# Minibinder edits against a DUF4440 protein

The target was the DUF4440 domain-containing protein of Fistulina hepatica ATCC 64428.

Target sequence: MSSDAAAKWIHTYNDLMNKKDMEKLLEFGILENTVISFMNDEQHGKAAIIARWQENSQHFVSHTTEITHIDVVGKTAYAHGIGKAVLKVDPTNEIIGKSLAVFEFMDDKFELGVSKLVRLSIFTDTFDVFSKILAAKLKA

Starting binder: SEDDELVDRAVSLLERAIDKIIEDRKSGALDPDEKRRAVKTILKAAERAIEAYPDGNRRRLFEIRGGLELYLNS

The two are predicted to dock like this:
């Protein structure tokens, strides 16, 4: 019951992220004080989240995640996924990697467009992405 | 851990040094050979940091090393 609602919420969030509809994404799931972290790098609040997204998106031709498994414990959901990314600096190669996103909700109701995130923590292997971006920066 | 803070500092110093090299190449303060030698020096510093902090979160250090190696081998 609650795990089905959380899964629907998370799939809806992921669809908005994959479409790059950041305005709707922020309205759907983000509070003014939400924290999103990528590995150890935290962005506090909407302005910082938008800025980091804009900075990172400039590097990609495409970047999507397919959710493969969701576990729900109380107000926390663990979404496993497969990310697929194509870099502007290496447009003929697709980088594929596993990811984990930990969704920490303000409540355990998981209501679409009502329940919001306190924190979203993303863990993924960034080696190929960051190494290639750095090498290209040095070549330019 | 305490090593995490030291790793973060090392990463910051390495990234600033890399930015400086790029900036100096754009301005003409470095020629291409000087740039490559400077990048090799930064690579050695990254390798030392990787060895110095085995208990830290070294992911970004490995990413920096990887990018420098990709550049130098291109």
């Amino acid at each position: 019951m609650s795990s089905d609602a959380a899964a629907k919420w998370i799939h809806t969030y992921n669809d908005l992220m994959n479409k790059k509809d950041m305005e709707k994404l922020l309205e759907f799931g983000i509070l003014e004080n939400t924290v999103i972290s990528f590995m150890n790098d935290e962005q506090h609040g909407k302005a910082a989240i938008i800025a980091r997204w804009q900075e990172n998106s400039q590097h990609f031709v495409s970047h999507t995640t397919e959710i493969t498994h969701i576990d729900v414990v109380g107000k926390t959901a663990y979404a496993h996924g497969i990310g697929k990314a194509v870099l502007k600096v290496d447009p003929t190669n697709e980088i594929i990697g596993k990811s984990l996103a930990v969704f920490e909700f303000m409540d355990d109701k998981f209501e679409l467009g009502v329940s919001k995130l306190v924190r979203l923590s993303i863990f993924t292997d960034t080696f190929d992405v960051f190494s290639k971006i750095l090498a290209a920066k040095l070549k330019a | 851990s305490e090593d995490d803070e030291l790793v973060d500092r090392a990463v910051s110093l390495l990234e600033r040094a890399i930015d400086k090299i790029i900036e100096d190449r754009k301005s003409g303060a470095l020629d291409p050979d000087e740039k490559r030698r400077a990048v090799k020096t930064i690579l050695k510093a990254a390798e030392r940091a990787i060895e110095a902090y085995p208990d830290g979160n070294r992911r970004r250090l490995f990413e920096i090393r990887g990018g420098l190696e990709l550049y130098l081998n291109s």

All structures and binding changes described here were computed by a predictive model, not measured.

## Step 1: L13→A + R59→Y

Binder L13, in helix 1, had no stable target contact, while R59, in helix 3, lay against target M39. With both edits, the variant was predicted to outperform the starting design and became the parent, the design on which further edits were made. Y59 hydrogen-bonded to target D125 and the backbone of T126 and F127, and binder R60 met target F130. A13 remained uninvolved, which suggested tyrosine as the cause, although the edits were not separated.

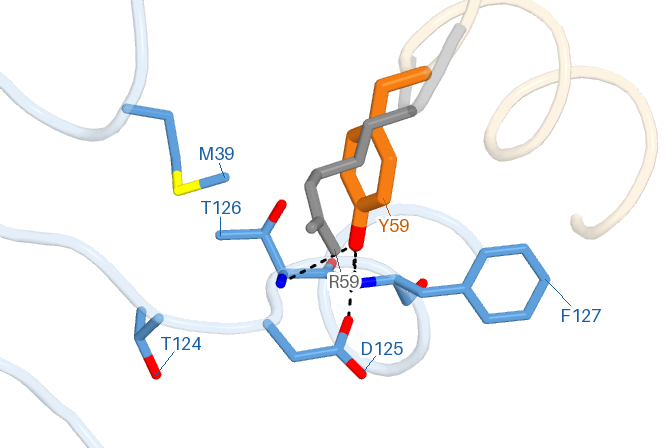
R59→Y near target M39 and T124 to F127, with the old side chain gray, the new one orange and target residues blue. Throughout, dashed lines are the polar contacts of just the one model drawn; the text counts only contacts that most of the models share.

## Step 2: I22→H + I64→F

I22, in helix 1, rested on target K137 and L138, and I64, in helix 3, grazed target L134. The pair was judged likely to be highly detrimental to binding. H22 met target A140 instead, F64 contacted target F130 and L134, and binder I18 traded L134 for L138. The two rings may have fitted poorly on a surface suited to aliphatic side chains.

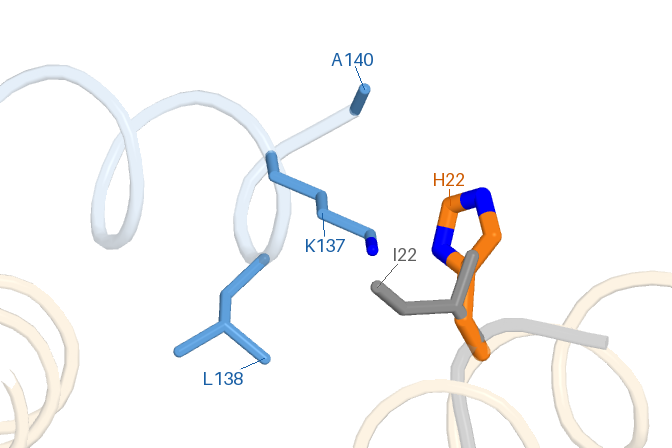
I22→H with target K137, L138 and A140.

## Step 3: D19→Y + L68→A

D19, in helix 1, formed a salt bridge with target K137, and L68, in helix 3, lightly touched target L134 and L138. In silico, the edits lowered affinity sharply. No reliable binding pose emerged. Removing either the negative charge or the hydrophobic bulk could have been responsible.

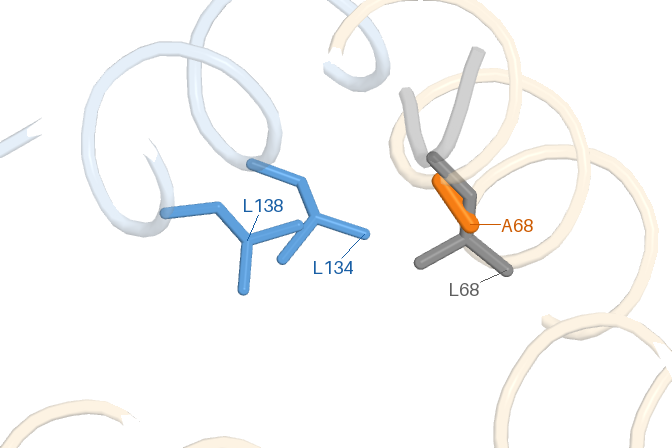
L68→A with target L134 and L138.

## Step 4: N57→T + G66→L + Y71→M

Loop residue N57 brushed target N40. In helix 3, G66 skimmed target F127 and S131, and Y71 lay on target A135, L138 and K139. Predicted binding moved steeply downward, and the model could not place the variant with confidence. Leucine may have crowded the space left by glycine, while methionine lacked tyrosine's broad, flat face.

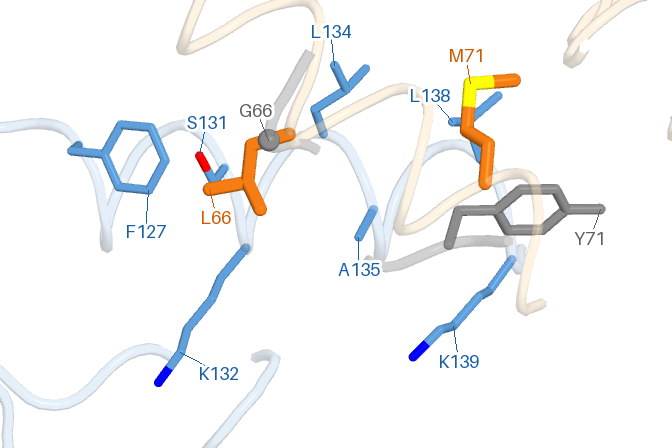
Y71→M and G66→L, overlaid on the parent's pose, near target F127, S131, A135, L138 and K139.

## Step 5: E63→Y + L70→W

In helix 3, E63 hydrogen-bonded to target T126, contacted F127 and F130, and made a backbone hydrogen bond with S131. Binder L70 covered target S131, K132 and A135. The variant performed far worse than the parent in the prediction. Its pose was uncertain, but two large aromatics may have kept this helix from settling against the target.

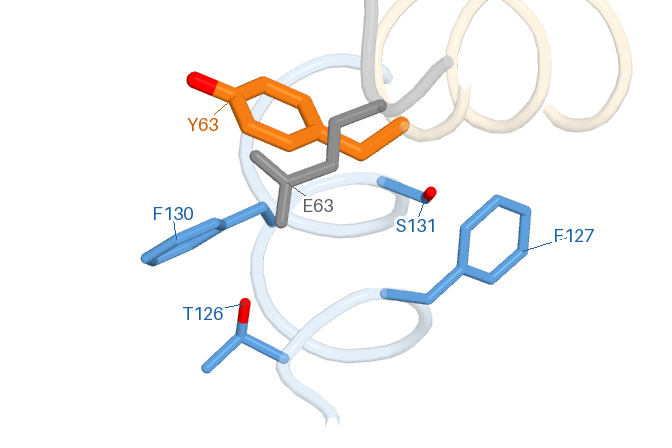
E63→Y with target T126, F127, F130 and S131.

## Step 6: K35→P + Y71→H

K35, in helix 2, hydrogen-bonded to the backbone of target L138, and Y71 rested on target A135, L138 and K139. With these edits, the parent was predicted to remain much the better binder. The variant had no dependable pose. Proline cannot donate a hydrogen bond and tends to disrupt helices, and histidine offers less nonpolar surface than tyrosine, so either could have contributed.

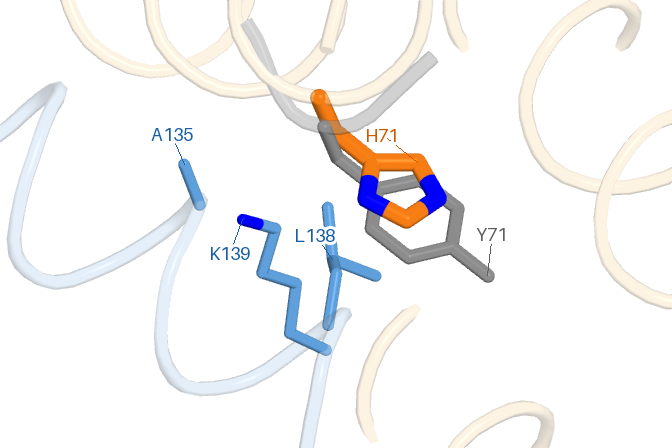
Y71→H with target A135, L138 and K139.

## Step 7: E63→D

E63 hydrogen-bonded to target T126 and also engaged F127, F130 and S131. Shortening it was judged likely to benefit binding, and the variant became the parent. D63 kept the T126 hydrogen bond and lay against target T126 and F130. Binder Y59 exchanged its hydrogen bonds for packing on target M39 and T126, and binder L68 settled on target L134. The shorter acid perhaps let helix 3 sit more snugly.

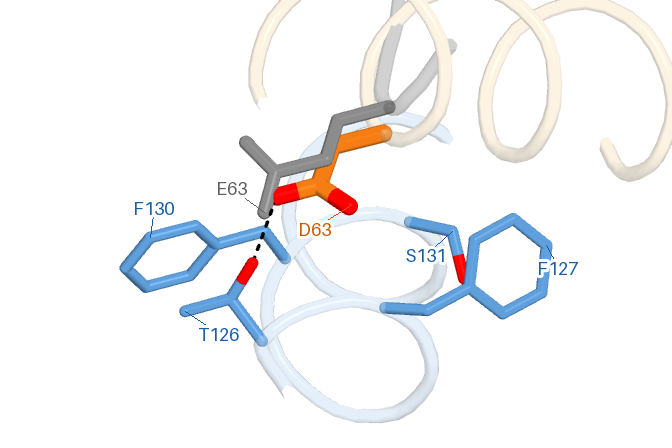
E63→D with target T126, F127, F130 and S131.

## Step 8: G66→L

G66 made only glancing contact with target F127 and S131. In silico, leucine here reduced affinity greatly, and no trustworthy pose was found. This edit alone could therefore have explained step 4. Glycine probably allowed a close approach between helices that a branched side chain blocked.

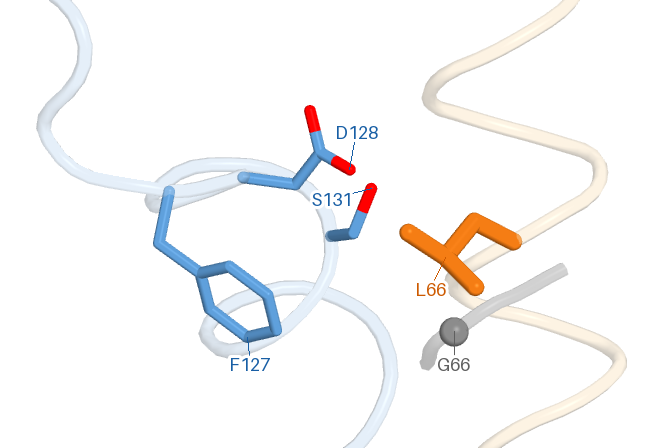
G66→L with target F127, D128 and S131.

## Step 9: K35→Y

K35 hydrogen-bonded to the backbone of target L138. With tyrosine in its place, predicted binding fell steeply. Y35 kept that bond, but binder D63 and Y59 lost target T126, while the backbones of binder D63 and G67 bonded to target S131. The stiffer, bulkier residue may have shifted the whole binder.

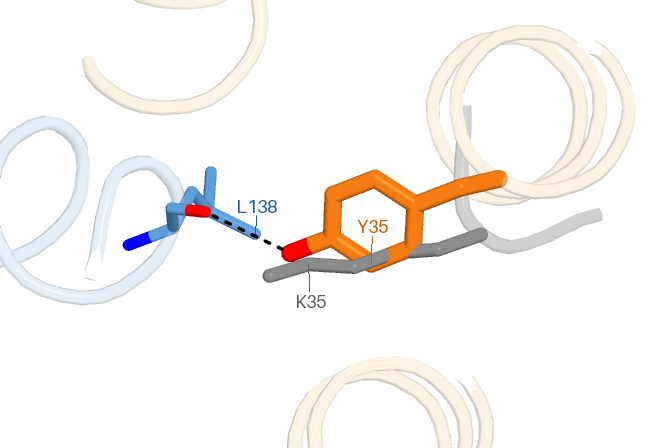
K35→Y with target L138.

## Step 10: N57→D + R60→K

N57 now hydrogen-bonded to target N40, whereas R60, in helix 3, had no lasting target contact. The variant performed better than the parent in the prediction and replaced it. D57 retained the N40 bond, and K60 formed a salt bridge with target D41. That new charge pair was a plausible source of the gain, though neither edit was tested alone.

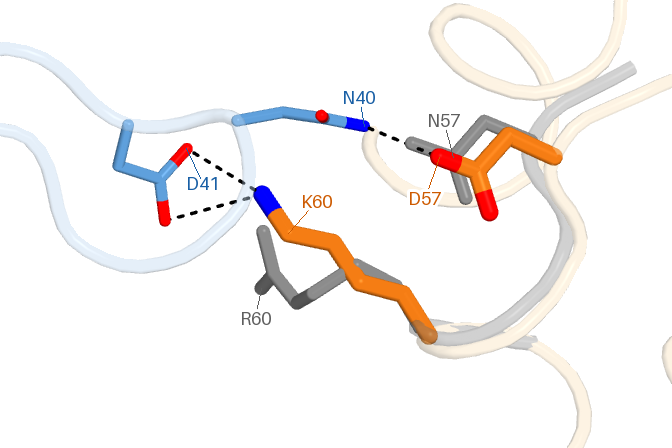
N57→D and R60→K with target N40 and D41.

## Step 11: P32→A + K35→Y

P32, in helix 2, had no persistent target contact, and K35 bonded to the backbone of target L138. The parent was predicted to remain the far stronger binder. A32 gained no contact and Y35 kept the bond, but binder D63 again lost target T126, and binder L68 left target L134. The resemblance to step 9 implicated tyrosine.

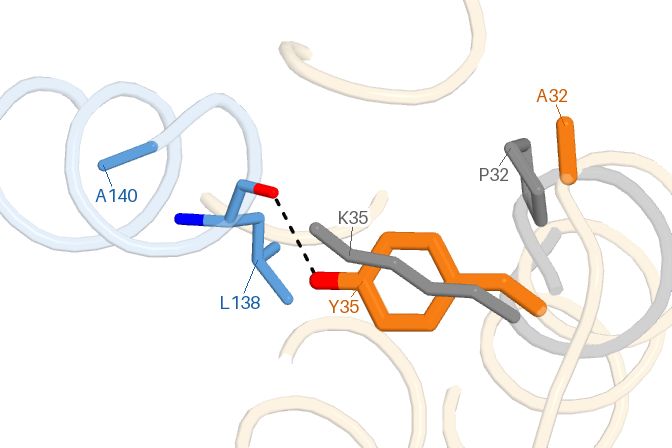
K35→Y and P32→A with target L138 and A140.

## Step 12: E15→N + A45→R + L70→Q

E15 in helix 1 and A45 in helix 2 had no regular target partners, while L70 covered target S131, K132 and A135. The combination was judged likely to favor binding and became the parent. Q70 hydrogen-bonded to target S131, and binder Y59 added contact with target N40. N15 and R45 stayed out of the interface. An amide may have suited the polar serine better than leucine did, but its contribution was not isolated.

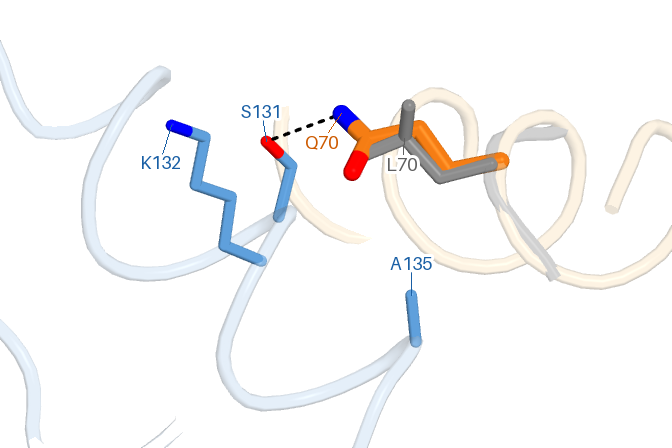
L70→Q with target S131, K132 and A135.

## Step 13: Y59→G

Y59 lay against target M39, N40 and T126. In silico, removing its side chain lowered affinity markedly. G59 held no stable contact, probably leaving a gap where the ring had bridged two segments of the target.

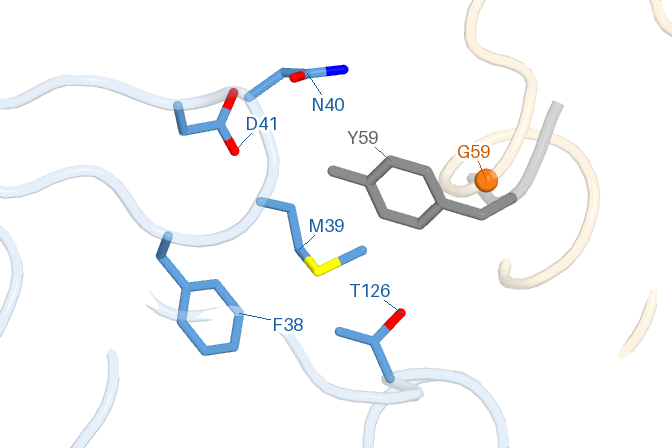
Y59→G with target F38 to D41 and T126.

## Step 14: E2→Q + D63→Y + Q70→L

E2, in helix 1, had no steady target partner, while D63 and Q70 hydrogen-bonded to target T126 and S131, respectively. The predicted direction of binding was strongly downward. Y63 lay on target F127 and F130 without bonding to T126, and L70 resumed its earlier packing. Binder Y59 left target M39 and N40, and binder K60 lost its salt bridge. Bulk at position 63 may have displaced these neighbors.

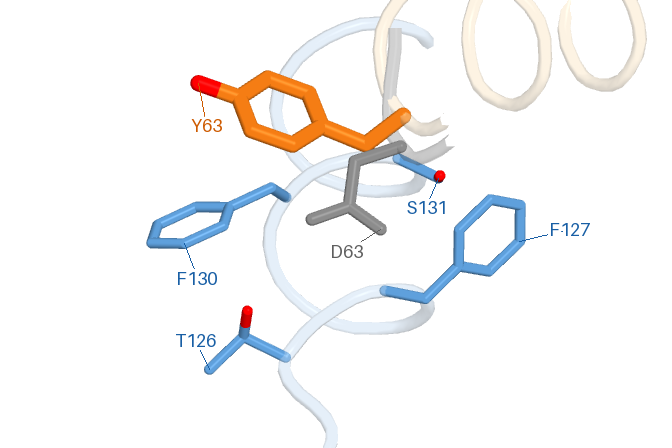
D63→Y with target T126, F127, F130 and S131.

## Step 15: Y59→F

Y59 contacted target M39, N40 and T126. The phenylalanine variant performed much worse than the parent in the prediction. F59 retained only M39. Because the two residues differ only by a hydroxyl, that group apparently helped reach the polar N40 and T126, even without a steady hydrogen bond in the parent.

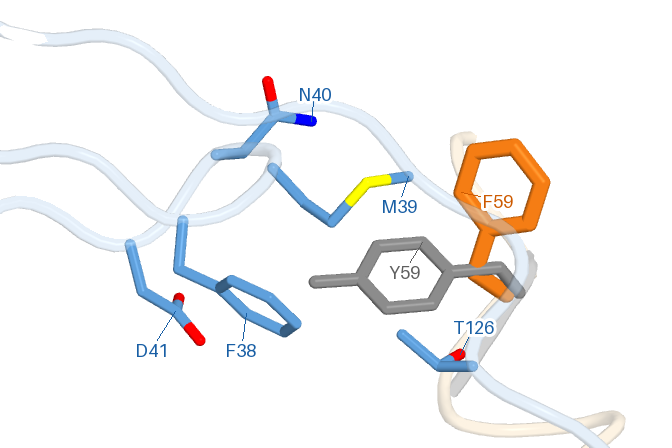
Y59→F with target F38 to D41 and T126.

## Step 16: K60→N + D63→Y

K60 paired with target D41, and D63 hydrogen-bonded to target T126 and touched F130. The parent was predicted to bind far better than this variant. The short, neutral N60 found no partner, and Y63 sat as in step 14. Binder D57 lost target N40, and binder Y59 again left target M39 and N40, consistent with tyrosine at 63 disturbing that region.

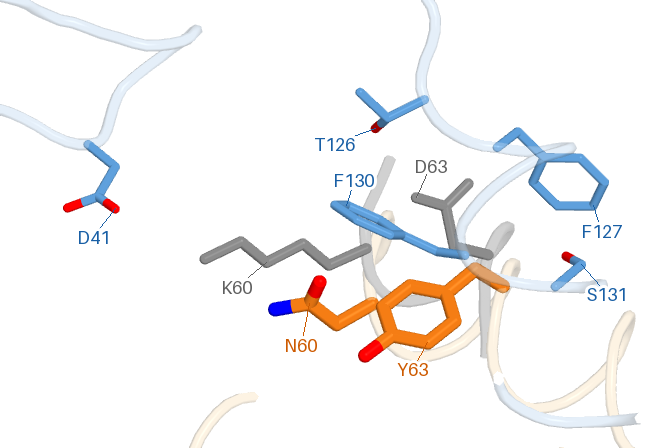
D63→Y and K60→N with target D41, T126, F127, F130 and S131.

## Step 17: Y59→F + F62→S + Y71→F

In helix 3, Y59 contacted target M39, N40 and T126, F62 grazed target F127, and Y71 lay on target L138 and K139. The edits were judged likely to harm binding severely. F59 again kept only M39, whereas S62 and F71 preserved the old contacts. Step 15 suggested that Y59→F was enough to account for the loss.

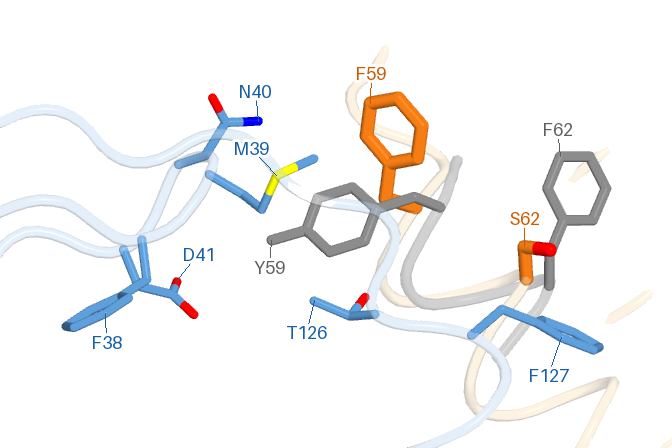
Y59→F and F62→S with target F38 to D41, T126 and F127.

## Step 18: S74→A

S74, the binder's last residue, only brushed target K139. In silico, alanine left affinity essentially unchanged, and the parent was retained. A74 made the same faint contact, so the serine hydroxyl probably contributed little.

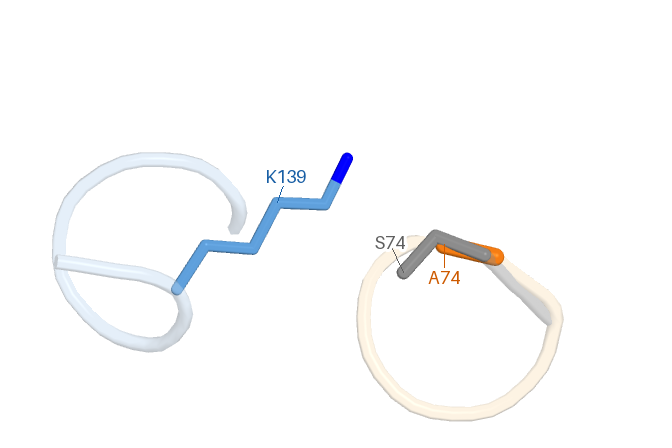
S74→A with target K139.

## Step 19: I22→Y + K60→Y

I22 rested on target K137 and L138, and K60 formed a salt bridge with target D41. Predicted binding dropped sharply. Y22 held no stable contact. Y60 hydrogen-bonded to target D41 and touched F130, but binder Y59 lost target T126. The neutral ring's contacts may not have compensated for the lost charge pair and isoleucine packing.

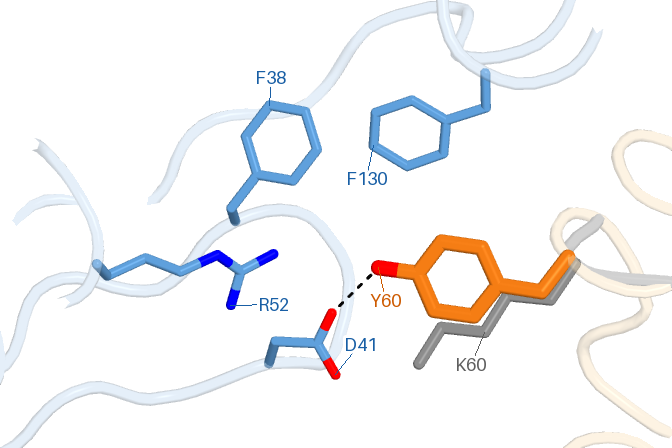
K60→Y with target F38, D41, R52 and F130.

## The best design

The variant from step 12 was best overall, with a confidently modelled interface and far better predicted binding than the start. It carried L13→A + E15→N + A45→R + N57→D + R59→Y + R60→K + E63→D + L70→Q.

Final binder: SEDDELVDRAVSALNRAIDKIIEDRKSGALDPDEKRRAVKTILKRAERAIEAYPDGDRYKLFDIRGGLEQYLNS

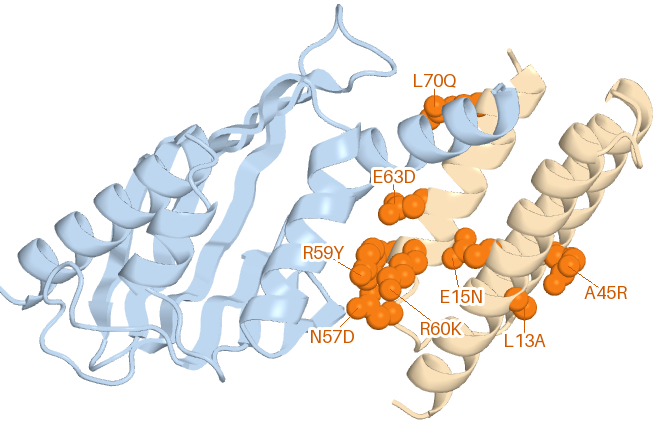
The final complex, with the target pale blue, the binder pale orange and side chains that differ from the start as orange spheres.

## What the predictions favored

The predictions favored a hydrophobic patch, with binder I18, I22, I64, L68 and Y71 covering target L134, K137, L138 and K139. Beside it, binder D19 paired with target K137, and binder K35 bonded to the backbone of target L138.

Elsewhere they favored well-sized polar side chains. Single edits supported tyrosine at binder position 59, against target M39, N40 and T126, and a short acid at 63, bonding to target T126. Combined edits gave less direct support to binder D57 at target N40, K60 at target D41 and Q70 at target S131.

The clearest changes to avoid were leucine at binder position 66, tyrosine at 35, and glycine or phenylalanine at 59. Rings at binder positions 22, 60, 63 and 64 also accompanied large predicted losses, though always alongside other edits.